Client: The target is a recombinase-like zinc beta ribbon protein from Micromonosporaceae: MMVDYPDPAGYPLAALIHCADCRTPMTPAVRAATRVYRCTGACRNEIDALHAETLMWDRAAARQPQLARPRLPADRRREVFASLLTEVYARGPSSWLSLRASWIDRRRRAADPTPPPAG
The starting nanobody, numbered sequentially along its chain, is: QVQLQESGGGLVQAGGSLRLTCALSERIPGSYILGWFRQPPGKEREFVASLFVALGLTHYTDSVKGRFTISRDNAENTLYLQMNSLKTEDTAVYYCAAFNAYPDDDEEEEEYWGQGTQVTVSS

Here is the predicted structure of the unmutated complex.
Amino acid sequence: MMVDYPDPAGYPLAALIHCADCRTPMTPAVRAATRVYRCTGACRNEIDALHAETLMWDRAAARQPQLARPRLPADRRREVFASLLTEVYARGPSSWLSLRASWIDRRRRAADPTPPPAG
Amino acid sequence: QVQLQESGGGLVQAGGSLRLTCALSERIPGSYILGWFRQPPGKEREFVASLFVALGLTHYTDSVKGRFTISRDNAENTLYLQMNSLKTEDTAVYYCAAFNAYPDDDEEEEEYWGQGTQVTVSS
């Protein structure tokens, strides 16, 4: 019999979200019937999954408004996140949560020339 | 630069109420978290309550749930902490804070803190 772990497909930030303090992945888990992301490092921090996912979705939709479709299922939201983000670093408890996003935006990383001085 | 100034602290008997006010020097974008922390005598600063500006979500430390309410008035650019049923254990310097919680790539997280207001709850 397999160990009963939560299905990662129900966790849109799975494989993308990391603990900022420990620099380790955060993995899907359940605490008191609430979906959480749990730090795999020493701090063992847990953050509310829906809260982090909602914050990140608002940011993703702001960057690509054509994606602001309400009520996408979790697996579709996971695909959208994976297409837009390299990683997310989370710090703090859910009550004071920061989410540093690293975006897949190769256009922003092109070697653009320094803007000319005002003239 | 956001500047924060607390007011409304003072001396109150256990069971009483106080309302703390935090005046913010500018309008706070939706990417911010606003909050109250406190530092009891001889202890480290601890979280009390927060309000996520974009979503209106609130959080409270367990010891204040049902007694304290965080709220804000966007028109007045003001954060509040209504404190009811005060206990001697609530005695502390209370700080308001603003945190730009959603940095992208190379952006810096920015935290801004007030100077604090003393709350003393006597038995």

Consultant: All structures and binding outcomes here are computational predictions, and none has been measured.

Client: The first design is L57->R/F99->R. In the nanobody, L57 of CDR2 rests against target H51, and F99 of CDR3 against target W96 and S98.

Consultant: The pair is expected to enhance affinity and becomes the parent sequence. Binder R57 keeps the H51 contact, while R99 lies against W96 and hydrogen-bonds to its backbone. That bond may outweigh the nearby positive charge of target R91, but neither swap is tested alone.

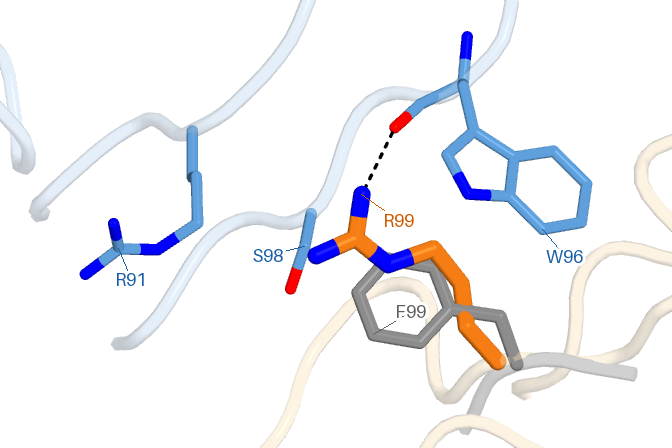
F99->R beside target R91, W96 and S98, with the old side chain gray, the new one orange and the target blue. The close-ups each come from a single predicted structure, whose polar contacts are dashed; the text goes by what most predictions agree on, which may be fewer bonds.

Client: What about I33->V/A101->M? I33 in CDR1 touches target W96 and L97, and A101 in CDR3 pairs backbones with target L99.

Consultant: Predicted binding is about the same, so the parent sequence stays. Valine touches only W96, while methionine keeps the pairing and reaches target L55 and S98. Small gains and losses may cancel.

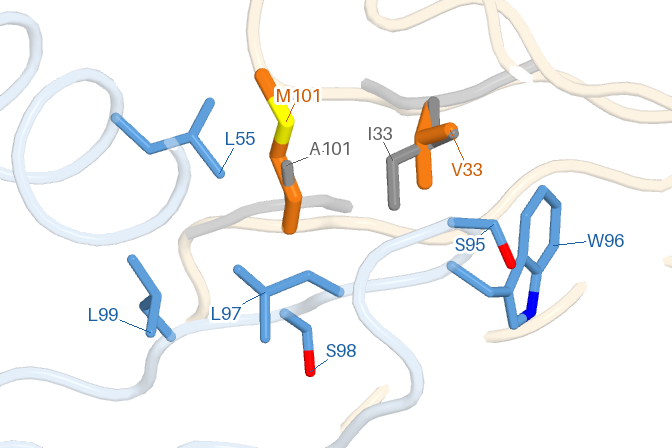
I33->V/A101->M with target L55, W96, L97, S98 and L99.

Client: And I33->A/A54->S? Besides I33 on target W96 and L97, this involves A54 in CDR2, which grazes target D58.

Consultant: This is a better predicted binder, and both swaps carry forward. Binder A33 still meets W96, and S54 hydrogen-bonds to D58. Either extra room beside the tryptophan or the new bond could be responsible.

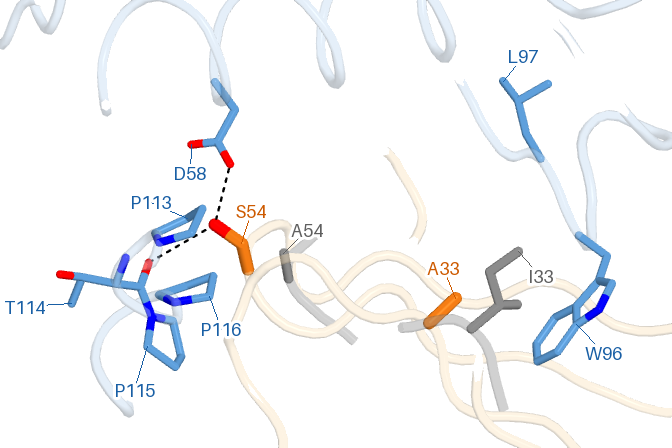
I33->A/A54->S with target D58, W96 and L97.

Client: Next is P103->I in CDR3. The proline lies against target R100 and pairs backbones with target A101.

Consultant: It is predicted to improve binding and joins the parent sequence. Isoleucine keeps both contacts and adds a backbone bond to target L99, probably through the amide hydrogen that proline lacks. Neighboring binder Y102 also shifts onto target M56, A101 and W103.

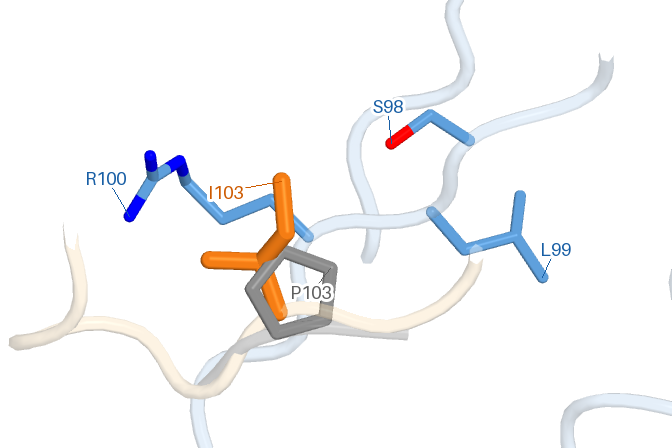
P103->I with target S98, L99 and R100.

Client: What does A101->P do, where the binder's alanine pairs with the backbone of target L99?

Consultant: It is expected to reduce affinity and is dropped. The pairing survives and proline touches target L55, but binder N100 loses its backbone bond to target S98, and binder S54 its bond to target D58. The rigid ring may distort this stretch of CDR3.

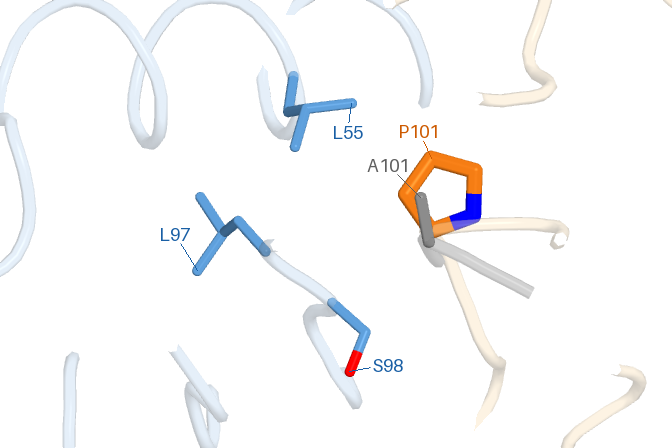
A101->P with target L55, L97 and S98.

Client: How about P29->N? This CDR1 proline has no lasting contact with the target.

Consultant: Expected affinity is essentially unchanged, and the swap is not kept. Asparagine finds no steady partner either, so the position seems peripheral.

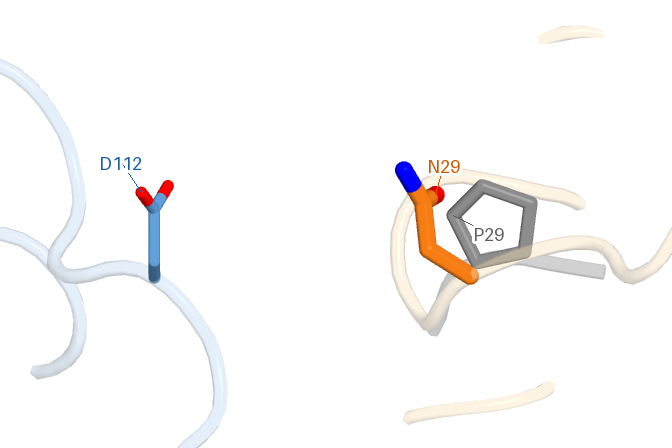
P29->N near target D112.

Client: Now G35->E/S54->T. The binder's G35 only brushes target W96, and its S54 hydrogen-bonds to target D58.

Consultant: This is a much poorer predicted binder and is discarded. Threonine loses the D58 bond. Glutamate hardly contacts W96, while binder A33, F37 and S50 all lose their hold on that ring. A charged side chain may disrupt the tryptophan's pocket, though the two effects are not separated.

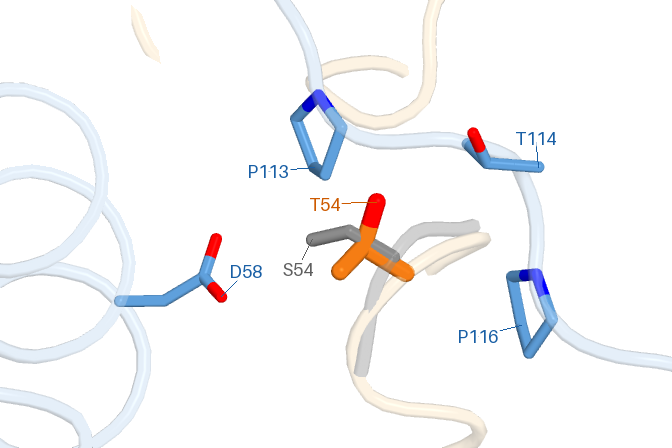
S54->T with target D58, P113, T114 and P116.

Client: What happens with G30->S, at a CDR1 glycine with no regular target partner?

Consultant: The prediction hardly moves, so glycine stays. Serine only skims target R59 and P113, presumably too lightly to matter.

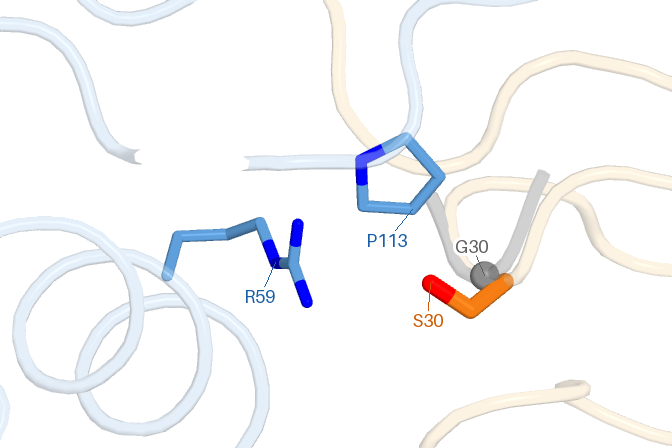
G30->S with target R59 and P113.

Client: And G30->S/S54->A, changing that same glycine along with the serine bonded to target D58?

Consultant: Predicted affinity is again similar, and the parent sequence stands. Binder S30 grazes target R59, and A54 cannot make the D58 bond. Since G30->S alone is neutral, that bond looks dispensable. This hints that I33->A matters more in the earlier pair, without proving it.

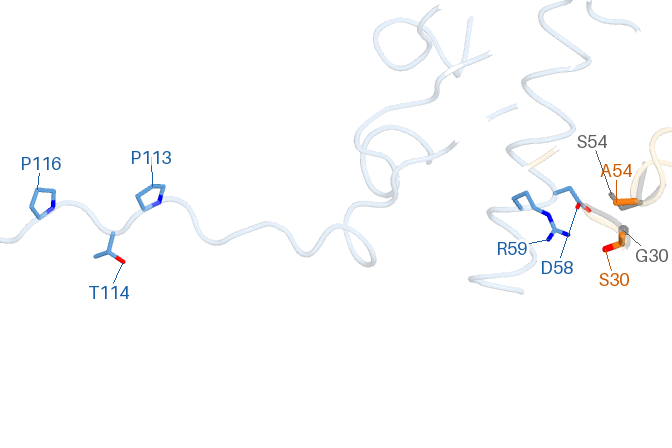
G30->S/S54->A with target D58, R59 and P113.

Client: What about N100->L in CDR3? The asparagine's backbone bonds to target S98.

Consultant: No real change in binding is predicted, and it is not adopted. Leucine makes the same bond, which suggests that the main chain does the work here.

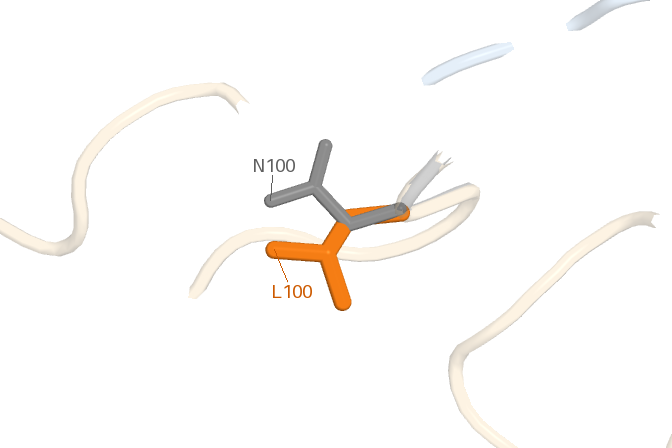
N100->L, with no target residue close enough to draw.

Client: Next comes L34->P/E111->F. Binder L34 in CDR1 and E111 in CDR3 each make only glancing contact with target W96.

Consultant: Together they are predicted to impair binding, so neither is kept. Phenylalanine does settle against W96, and binder A33 gains a backbone bond to it. However, binder A33 and S50 stop packing against it, and binder R57 leaves target H51. Proline may bend the strand, or the added ring may displace the tryptophan.

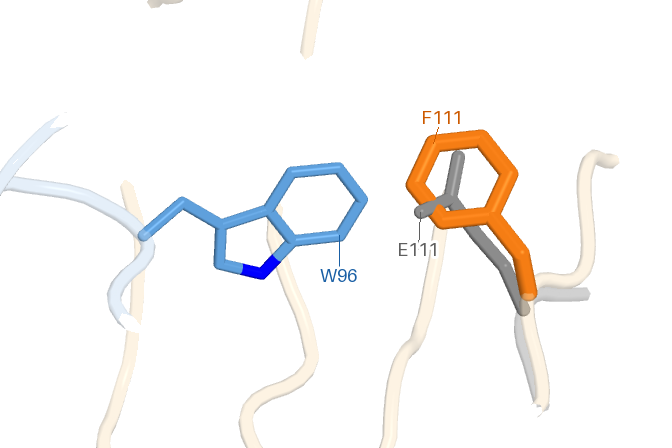
E111->F with target W96.

Client: And I103->Q? The binder's isoleucine pairs backbones with target L99 and A101 and rests on target R100.

Consultant: It is a comparable predicted binder, and isoleucine stays. Glutamine keeps both pairings and trades the R100 contact for a hydrogen bond to target S98. With such different side chains tolerated, the earlier gain probably comes from removing proline.

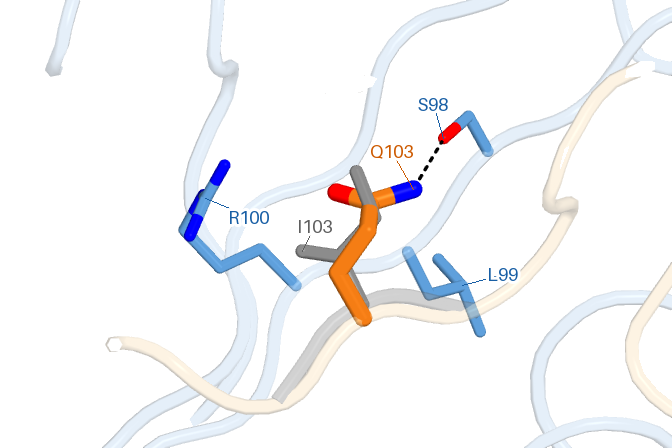
I103->Q with target S98, L99 and R100.

Client: How does G35->N/F52->Y fare? Binder G35 sits at the fringe of target W96, and F52 in CDR2 lies against target H51, S95, W96 and L97.

Consultant: It is expected to reduce affinity sharply and is set aside. Tyrosine keeps H51 and bonds to the L97 backbone but gives up the other packing. Asparagine presses on W96, which loses binder A33 and S50. Both designs replacing G35 suffer heavily, suggesting that the pocket needs the space glycine leaves, though each includes a second swap.

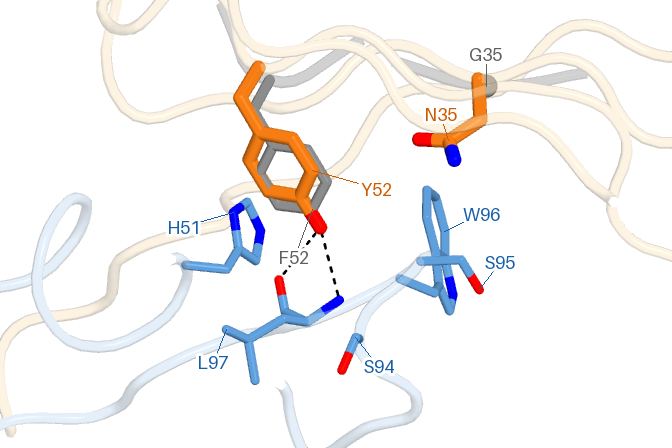
G35->N/F52->Y with target H51, S95, W96 and L97.

Client: What of D105->I in CDR3? The aspartate's backbone bonds to target R100 and A101, and it also touches and hydrogen-bonds to target S102.

Consultant: Predicted binding stays about level, and the swap is left out. Isoleucine retains the backbone bonds and lies against R100 and S102. That packing may offset the lost bonds to S102 and between binder D104 and target W103.

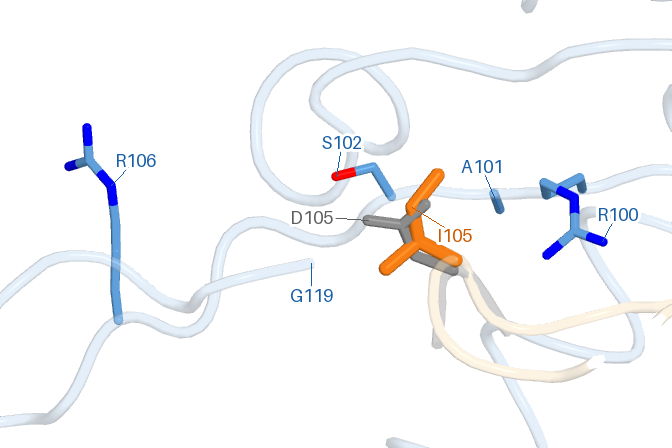
D105->I with target R100, A101 and S102.

Client: And L34->M/R57->K? Binder L34 scarcely reaches target W96, while R57 now forms a salt bridge with target D48 and rests on target H51.

Consultant: Expected affinity is much the same, so the parent sequence is unchanged. Methionine stays marginal, and lysine keeps H51 without the salt bridge, which therefore seems to add little.

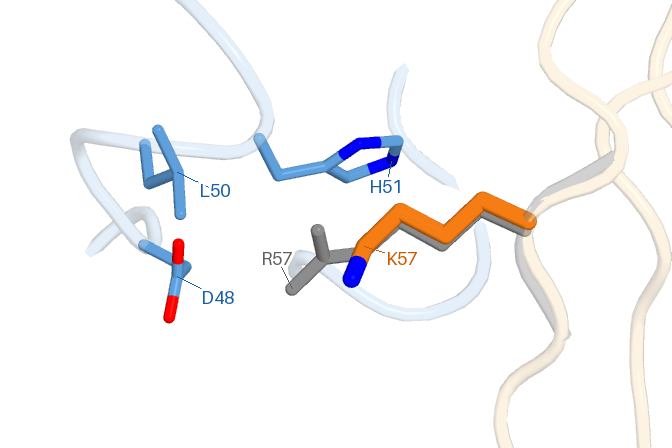
R57->K with target D48, L50 and H51.

Client: Which design is best overall?

Consultant: The one carrying I33->A/A54->S/L57->R/F99->R/P103->I is a far better predicted binder than the start, with a confidently modelled interface. Its sequence is: QVQLQESGGGLVQAGGSLRLTCALSERIPGSYALGWFRQPPGKEREFVASLFVSLGRTHYTDSVKGRFTISRDNAENTLYLQMNSLKTEDTAVYYCAARNAYIDDDEEEEEYWGQGTQVTVSS

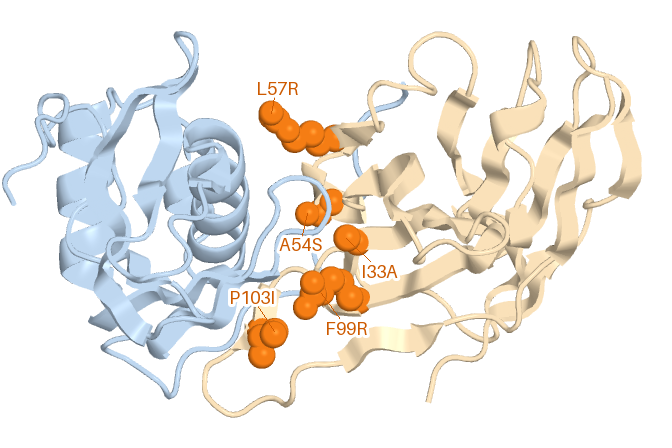
The whole final complex, with the target pale blue, the binder pale orange and side chains that differ from the start as orange spheres.

Client: So what does this target want from a binder?

Consultant: The predictions favor a roomy, largely nonpolar pocket for target W96, with small binder residues at 33, 35, 50 and 97, phenylalanines at 37 and 52, and R99 bonding to the tryptophan's backbone. Binder F47, F52, L55, H59 and a long side chain at 57 cover target S95 and the helix around H51, while binder E109 forms a salt bridge with target R91.

They also favor CDR3 running along the target strand from S98 to W103. Backbone bonds seem to matter most there, since binder positions 100, 103 and 105 accept polar or nonpolar side chains, while Y102 supplies aromatic packing. They disfavor proline at binder 101 and 103 and, on the evidence of paired swaps only, a side chain at 35 or other changes that loosen the pocket around target W96.